The starting design was a 124-residue nanobody (VHH) modelled against bL17, a protein of the bacterial large ribosomal subunit. All structures and binding effects described here were inferred by computation, not observed in experiments.

Target sequence: MRHKKLKGKLGRNSSHRSSLLANLSISLITHKKIETTHTKAKEVRKYVEKLVTIAKNNNLQAQREVQKVIRNKKASKVLFEEISPKYLERNGGYTRIVKTGFRKGDAASLAIIEFVE

Starting design: EVQLLESGGGEVQPGGSLRLSCAASGFTLGLYGMSWYRQAPGKQREWVSTILLAGAKLYAESVKGRFTISRDNAKNTLYLQMSSLRAEDTAVYYCAKLIDGNSRIRKPEAYDYWGQGTLVTVKP

Predicted complex (target, then binder):
């Protein structure tokens, strides 16, 4: 049975995209606010709000799970010590997105994503 | 098994200081959220402070700036340093272990083990 297909052309796209999403999430966690395209802000929101929800569990399993996803010790520390404690009594809605304009060149919609409160 | 033993309560003048200790046995204290609660006569048990597994420290508004929660993992002991004590701080103080993965720190139901309490009395 054949398991190989488009290996050479697309072998790293999903890994590269996952790394880009993790890096944007690290930046949002670290700085509490970032600017990116509106499309990327929506993707980062879904990703980061899931991480905040996991981080609220306050156990070693949550720490290991977050570390697998965002392999950045400083960002993980900020998530558990500064961000998730603010939302212990809330389920979701930890961030907001505000459109800020358009990028020159390709006219991509820009937005700020930030933690609420 | 799991036991929590508070100590360090006593009588103190207004403006004074006390340090409460909670010695834990039967579990590793640093792997769980730990809290202080207090109960004055005729009142409901009230959340005072929490230290989360990752080290975040949270306080009730009534004690912010006056109380400091800490722990010593080598001694398996939780502490509450109380300063600028007032008459309204008079209560029995309890330490409590948060249920693994629970985040409802202000609800007594989120805690699976409680100590017996230590009395703090602030007198004129």
């Amino acid at each position: 049975m054949r398991h190989k297909k488009l290996k050479g052309k697309l072998g790293r796209n999903s890994s590269h995209r996952s790394s880009l999403l993790a890096n944007l999430s690290i930046s949002l966690i670290t700085h509490k606010k970032i600017e990116t395209t509106h499309t990327k802000a929506k993707e980062v929101r879904k990703y980061v709000e899931k991480l905040v929800t996991i981080a609220k569990n306050n156990n070693l399993q949550a720490q290991r799970e977050v570390q697998k996803v965002i392999r950045n010790k400083k960002a993980s520390k900020v998530l558990f010590e500064e961000i998730s404690p603010k939302y212990l009594e809330r389920n979701g809605g930890y961030t907001r997105i505000v459109k800020t304009g358009f990028r020159k060149g390709d006219a991509a919609s820009l937005a700020i994503i930030e933690f609420v409160e | 098994e799991v036991q929590l033993l508070e100590s360090g309560g006593g009588e103190v003048q207004p403006g004074g200081s006390l340090r409460l200790s909670c010695a834990a046995s039967g579990f590793t204290l640093g792997l769980y959220g730990m809290s202080w609660y207090r109960q004055a006569p005729g009142k409901q048990r009230e959340w005072v402070s929490t230290i989360l597994l990752a080290g975040a420290k949270l306080y009730a508004e009534s004690v912010k700036g006056r109380f400091t929660i800490s722990r010593d993992n080598a001694k398996n002991t939780l502490y509450l340093q109380m300063s600028s004590l007032r008459a309204e701080d008079t209560a029995v103080y309890y330490c409590a272990k948060l249920i693994d993965g629970n985040s409802r720190i202000r609800k007594p139901e989120a805690y699976d083990y409680w100590g017996q309490g230590t009395l703090v009395t602030v007198k004129p």

Residues are numbered sequentially along each chain, not by an antibody scheme. The nanobody sat on the target through CDR2 and CDR3. In CDR2, Leu52 lay against target Asn58 and Pro85, Leu53 against Asn58 and Asn59, Ala54 against Phe80, Ala56 against Glu81 and Pro85, and Leu58 against Pro85. In CDR3, Ser103, Ile105 and Arg106 met target Lys56, Leu88 and Glu89, respectively. This was the first working design, meaning the best so far, on which each variant was built and against which it was judged.

## Trial 1: Ser103→Val

Ser103 in CDR3, which rested against target Lys56, was changed to valine. Predicted binding dropped, and serine was kept. The variant could not be placed reliably on the target, so the cause was uncertain, although valine's branching next to the backbone may have suited the loop poorly.

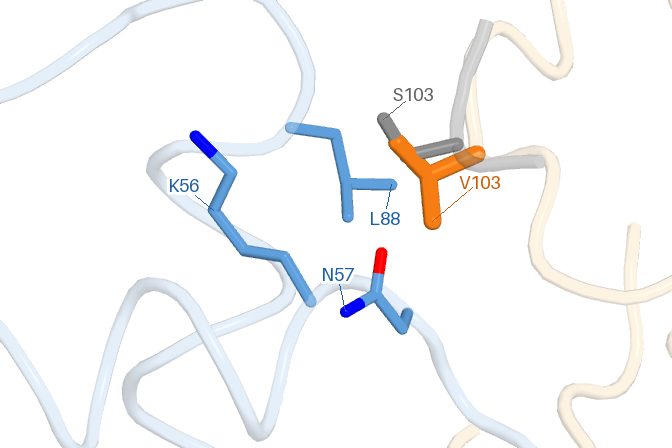
Ser103→Val, with the old side chain in gray, the new one in orange, and target Lys56, Asn57 and Leu88 in blue. Each close-up shows one of several predicted models, with close polar atoms joined by dashes; the text counts only contacts that most of the models share.

## Trial 2: Leu52→Tyr

Leu52→Tyr altered a CDR2 residue that touched target Asn58 and Pro85. It amounted to a large downgrade in modelled binding and was discarded. No dependable binding geometry emerged; the long, rigid tyrosine may not have fitted the space that leucine occupied.

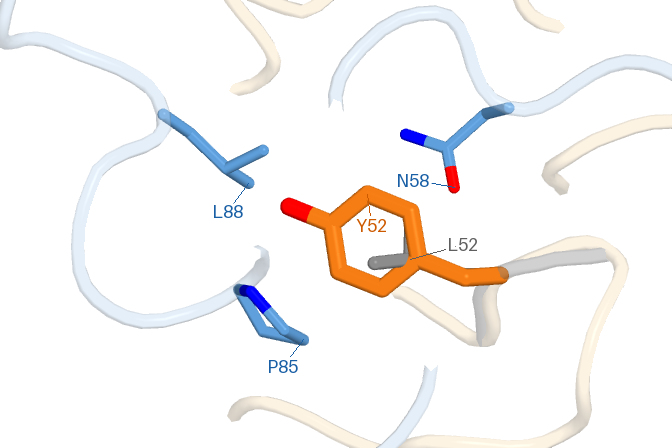
Leu52→Tyr, laid onto the earlier design's pose, with target Asn58, Pro85 and Leu88.

## Trial 3: Leu31→Phe and Leu58→His

Leu31→Phe in CDR1 was paired with Leu58→His in CDR2. Leu31 had only grazed target Leu60, whereas Leu58 lay against Pro85. The variant was predicted to bind far worse, and both leucines stayed. Its placement was uncertain. A polar histidine might be a poor partner for the proline ring, but neither change could be blamed alone.

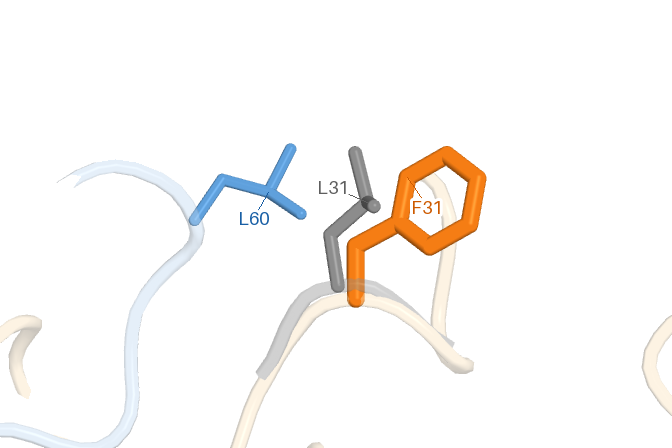
Leu31→Phe, superimposed on the earlier design's pose, with target Leu60.

## Trial 4: Asn102→Gln

Asn102 in CDR3 made marginal contact with target Asn58. When Asn102→Gln was introduced, computed binding improved, and the variant became the working design. Gln102 brushed target Lys56 and Asn57 instead. Glutamine carries the same amide one methylene farther out, but such faint contacts did not explain the gain.

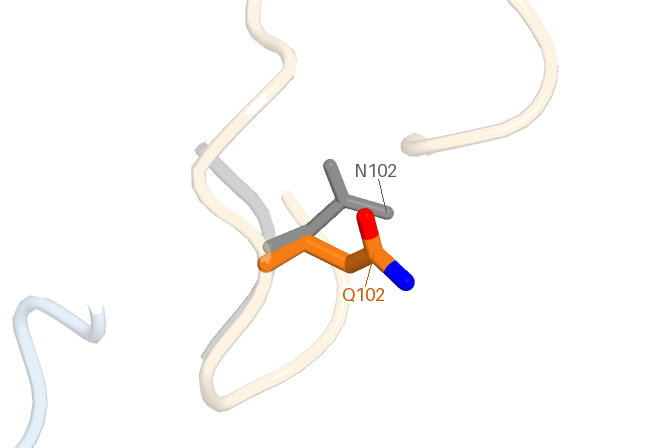
Asn102→Gln, with no target residue near enough to be drawn.

## Trial 5: Ser103→Met

Ser103→Met put a long, flexible thioether where the CDR3 serine met target Lys56. Predicted affinity was greatly diminished, and the change was not adopted. Without a trustworthy model of the complex, no particular contact could account for the loss.

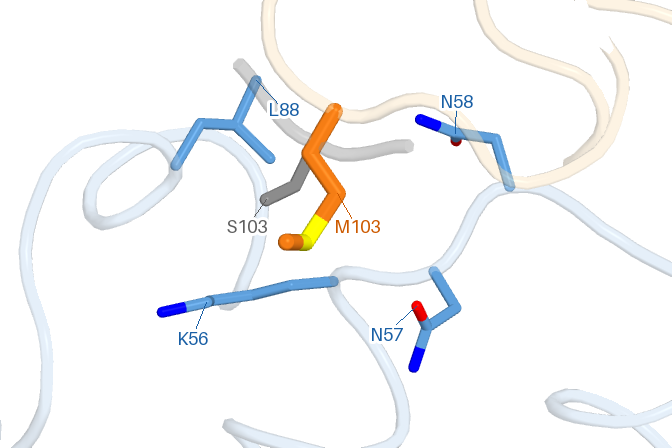
Ser103→Met, with target Lys56, Asn57, Asn58 and Leu88.

## Trial 6: Ala56→Leu

Leucine was tried in place of CDR2 Ala56, whose methyl group sat against target Glu81 and Pro85. Modelled binding fell sharply, so alanine remained. The variant had no well-defined position on the target. Ala56 probably approached this helical surface too closely to leave room for leucine.

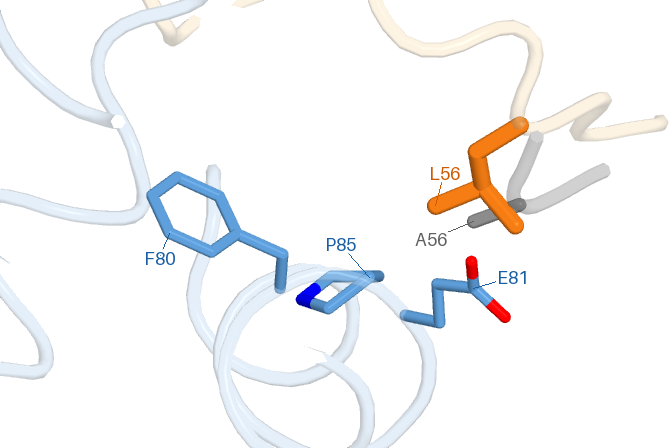
Ala56→Leu, with target Phe80, Glu81 and Pro85.

## Trial 7: Ala54→Gly

Ala54→Gly removed a methyl group from CDR2, where the working design only skimmed target Gln63, Phe80 and Glu81. The change was about neutral for predicted binding and was not carried forward. Gly54 kept the same light contacts, although binder Leu52 no longer pressed on target Pro85. The methyl group apparently contributed little.

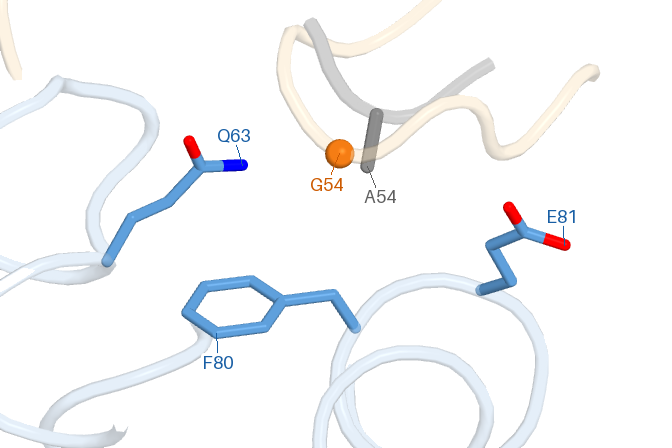
Ala54→Gly, with target Gln63, Phe80 and Glu81.

## Trial 8: Ser103→Tyr and Lys107→Arg

Ser103→Tyr and Lys107→Arg were made together in CDR3. Ser103 touched target Lys56, while Lys107 had no persistent partner on the target. The variant was predicted to bind better, and both changes entered the working design.

Tyr103 reached target Leu88 as well as Lys56, whereas Arg107 still made no lasting contact. Target Asn58 also gained backbone hydrogen bonds with binder Leu53 and Gly101. An aromatic ring can cover both a leucine and the aliphatic stem of a lysine, which made tyrosine the plausible contributor, but the two changes were not tested separately.

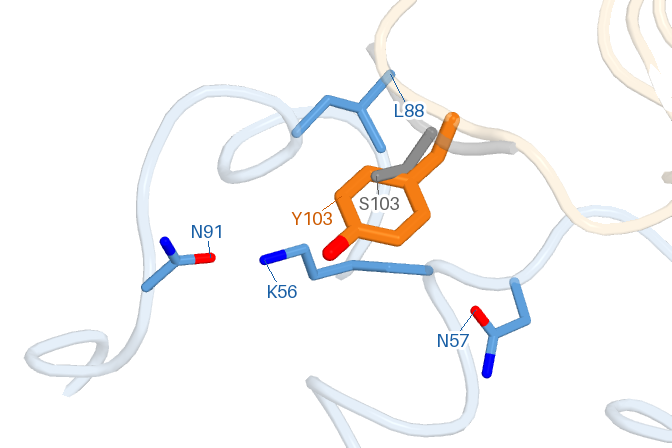
Ser103→Tyr, with target Lys56, Asn57, Leu88 and Asn91.

## Trial 9: Leu58→Trp

Binder Leu58 in CDR2 leaned on target Pro85. When Leu58→Trp was introduced, computed binding was greatly weakened, and leucine was retained. Trp58 contacted target Pro85 and Lys86, while target Asn58 gained packing from binder Leu53 and a backbone hydrogen bond with Gln102. These added contacts did not explain the loss, though accommodating the bulky indole may have strained the fit.

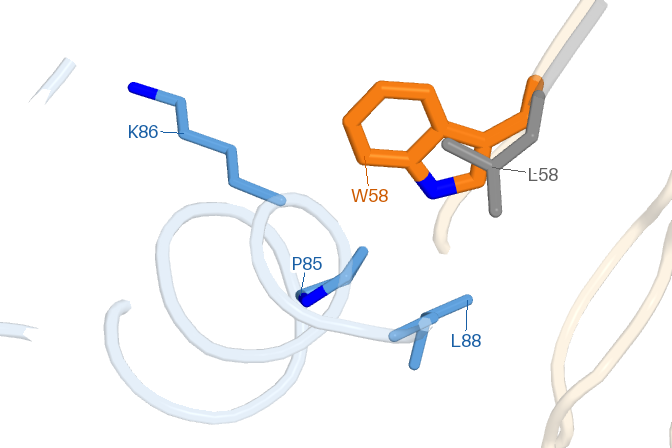
Leu58→Trp, with target Pro85, Lys86 and Leu88.

## Trial 10: Leu53→Phe

Leu53→Phe enlarged a CDR2 residue that lay against target Asn59 and Leu60 and made a backbone hydrogen bond to Asn58. Predicted affinity improved, and the variant became the working design.

Phe53 kept those interactions and added packing against target Asn58 and Gln63. Binder Ala54 gained a backbone hydrogen bond to Asn58, and binder Asp100 a hydrogen bond to Asn59, while Gly101 lost its bond to Asn58. The broad ring probably covered this junction of loop and helix more fully than leucine had.

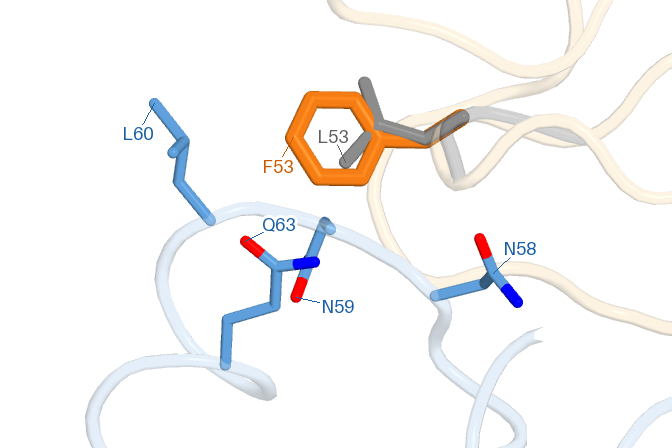
Leu53→Phe, with target Asn58, Asn59, Leu60 and Gln63.

## Trial 11: Phe53→Asn

Asparagine was tried in place of Phe53, whose ring spanned target Asn58, Asn59, Leu60 and Gln63. Modelled binding dropped, and phenylalanine stayed. Asn53 retained the backbone hydrogen bond and the contacts with both asparagines, but lost Leu60 and Gln63. Binder Ala54 traded its bond to Asn58 for contact with Phe80, and Gln102 gained a backbone bond to Asn58. A small polar amide seemingly could not replace the ring's nonpolar surface.

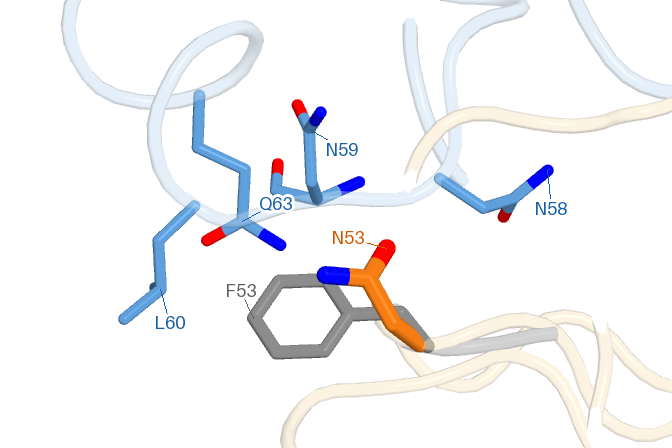
Phe53→Asn, with target Asn58, Asn59, Leu60 and Gln63.

## Trial 12: Gly101→Val and Tyr103→Asp

Gly101→Val and Tyr103→Asp were combined in CDR3, where Gly101 lightly touched target Asn57 and Asn59 and Tyr103 covered Lys56 and Leu88. The pair was a large downgrade in predicted binding and was set aside. No reliable complex was obtained. Valine may have restricted the loop's backbone, or aspartate may have forfeited the ring's packing; the effects could not be separated.

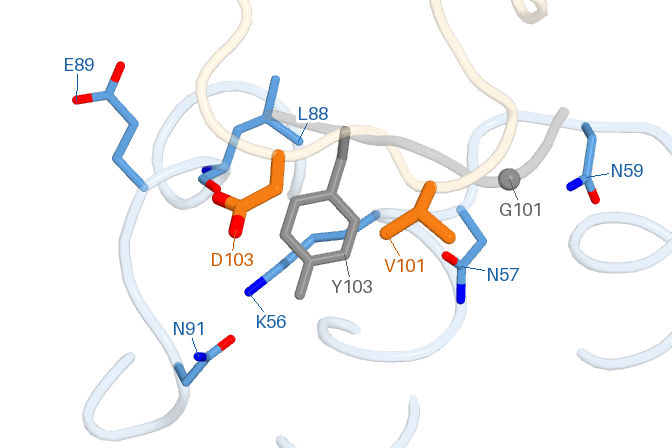
Tyr103→Asp and Gly101→Val, with target Lys56, Asn57, Asn59, Leu88, Glu89 and Asn91.

## Trial 13: Asp100→Asn and Tyr103→Gly

Asp100→Asn neutralized the CDR3 residue hydrogen-bonded to target Asn59, and Tyr103→Gly removed the side chain lying on Lys56 and Leu88. The variant was computed to bind far worse, and neither change was kept. Asn100 preserved the hydrogen bond, but Gly103 scarcely reached either of tyrosine's partners. Loss of the ring was the likelier cause, although the lost charge could also have mattered.

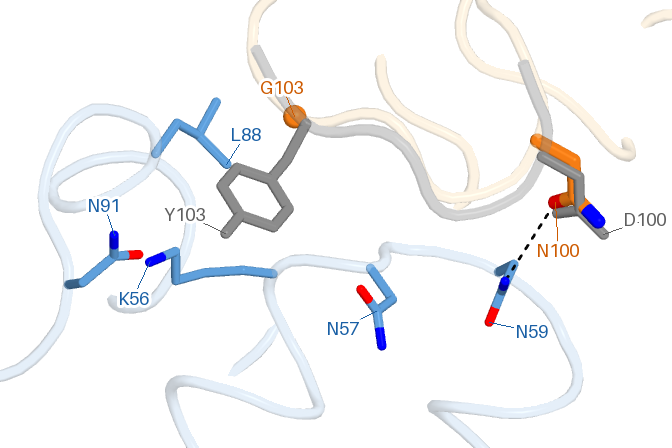
Tyr103→Gly and Asp100→Asn, with target Lys56, Asn57, Asn59, Leu88 and Asn91.

## Trial 14: Tyr103→Glu

Tyr103 in CDR3 bridged target Lys56 and Leu88. When Tyr103→Glu was introduced alone, predicted binding was severely weakened, so tyrosine remained. Glu103 still lay against Lys56 and formed a salt bridge with it, but the packing on Leu88 was gone. Charged groups give up favorable hydration when they pair, and this salt bridge apparently could not compensate for the missing ring.

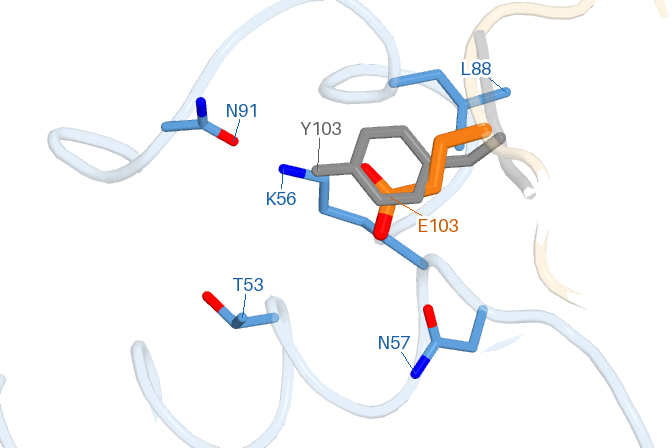
Tyr103→Glu, with target Thr53, Lys56, Asn57, Leu88 and Asn91.

## Trial 15: Ala54→Ile

Ala54→Ile added branched bulk to a CDR2 residue that made a backbone hydrogen bond to target Asn58. Expected affinity was greatly diminished, and alanine was kept. Ile54 held the bond and pressed against target Asn58 and Phe80, but binder Phe53 lost its packing on Gln63, as did Ala56 on Glu81 and Pro85. The larger side chain probably wedged its neighbors away from the target.

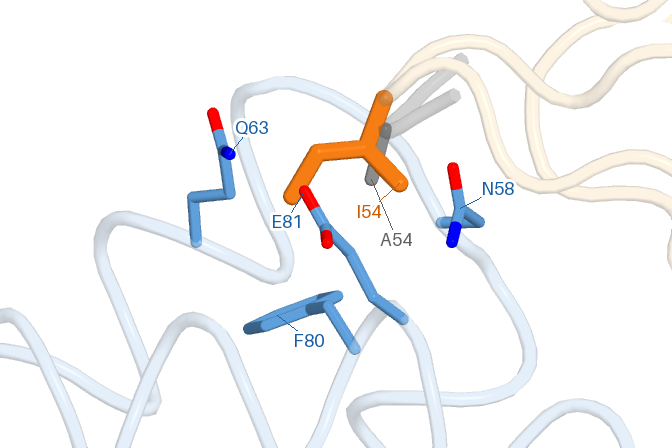
Ala54→Ile, with target Asn58, Gln63, Phe80 and Glu81.

## Trial 16: Ile105→Thr

Threonine was tried in place of CDR3 Ile105, which rested on target Leu88. Modelled binding fell, and the working design stood. Thr105 only brushed target Leu88 and Glu89, and binder Leu58 lost its packing against Pro85. The shorter, more polar side chain was probably a poorer partner for the target's leucine.

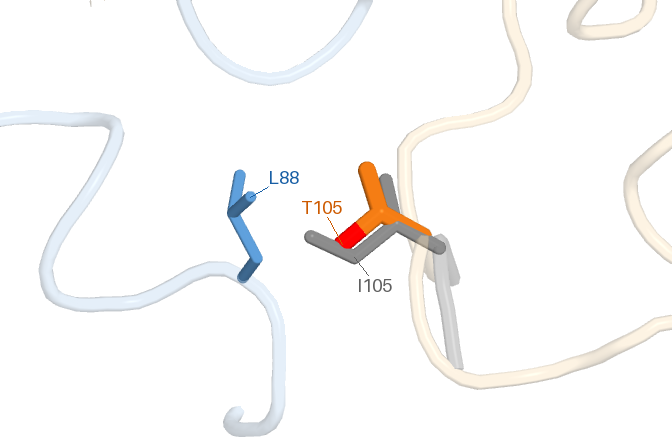
Ile105→Thr, with target Leu88.

## Final design and target preferences

The best design overall was the variant from trial 10, carrying Leu53→Phe, Asn102→Gln, Ser103→Tyr and Lys107→Arg. It was predicted to bind far better than the starting design, and its interface was modelled with confidence.

Final design: EVQLLESGGGEVQPGGSLRLSCAASGFTLGLYGMSWYRQAPGKQREWVSTILFAGAKLYAESVKGRFTISRDNAKNTLYLQMSSLRAEDTAVYYCAKLIDGQYRIRRPEAYDYWGQGTLVTVKP

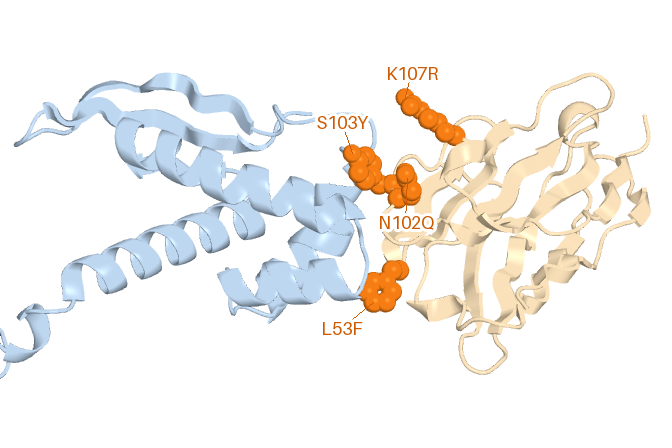
The whole final complex, with the target in pale blue, the binder in pale orange, and side chains that differ from the start as orange spheres.

The predictions favored aromatic side chains at two binder positions: phenylalanine at 53, across target Asn58, Asn59, Leu60 and Gln63, and tyrosine at 103, across Lys56 and Leu88. Hydrogen bonds to the target loop accompanied them, from the backbone at binder positions 53 and 54 to Asn58 and from Asp100 to Asn59. Glutamine was preferred to asparagine at 102 for no clear structural reason, and the contribution of Arg107 remained unresolved.

Elsewhere, the predictions favored medium-sized aliphatic residues, with binder Leu52 and Leu58 on target Pro85 and Ile105 on Leu88. Small residues suited the rest of the CDR2 contact, namely alanine or glycine at 54 and alanine at 56. The models disfavored large aromatic rings at 52 and 58, added bulk at 54 and 56, and smaller polar residues at 53 and 105. At 103, neither valine, methionine nor a salt-bridging glutamate was favorable. Extra contacts alone did not ensure better predicted binding, which appeared to depend on each side chain covering its own patch without displacing its neighbors.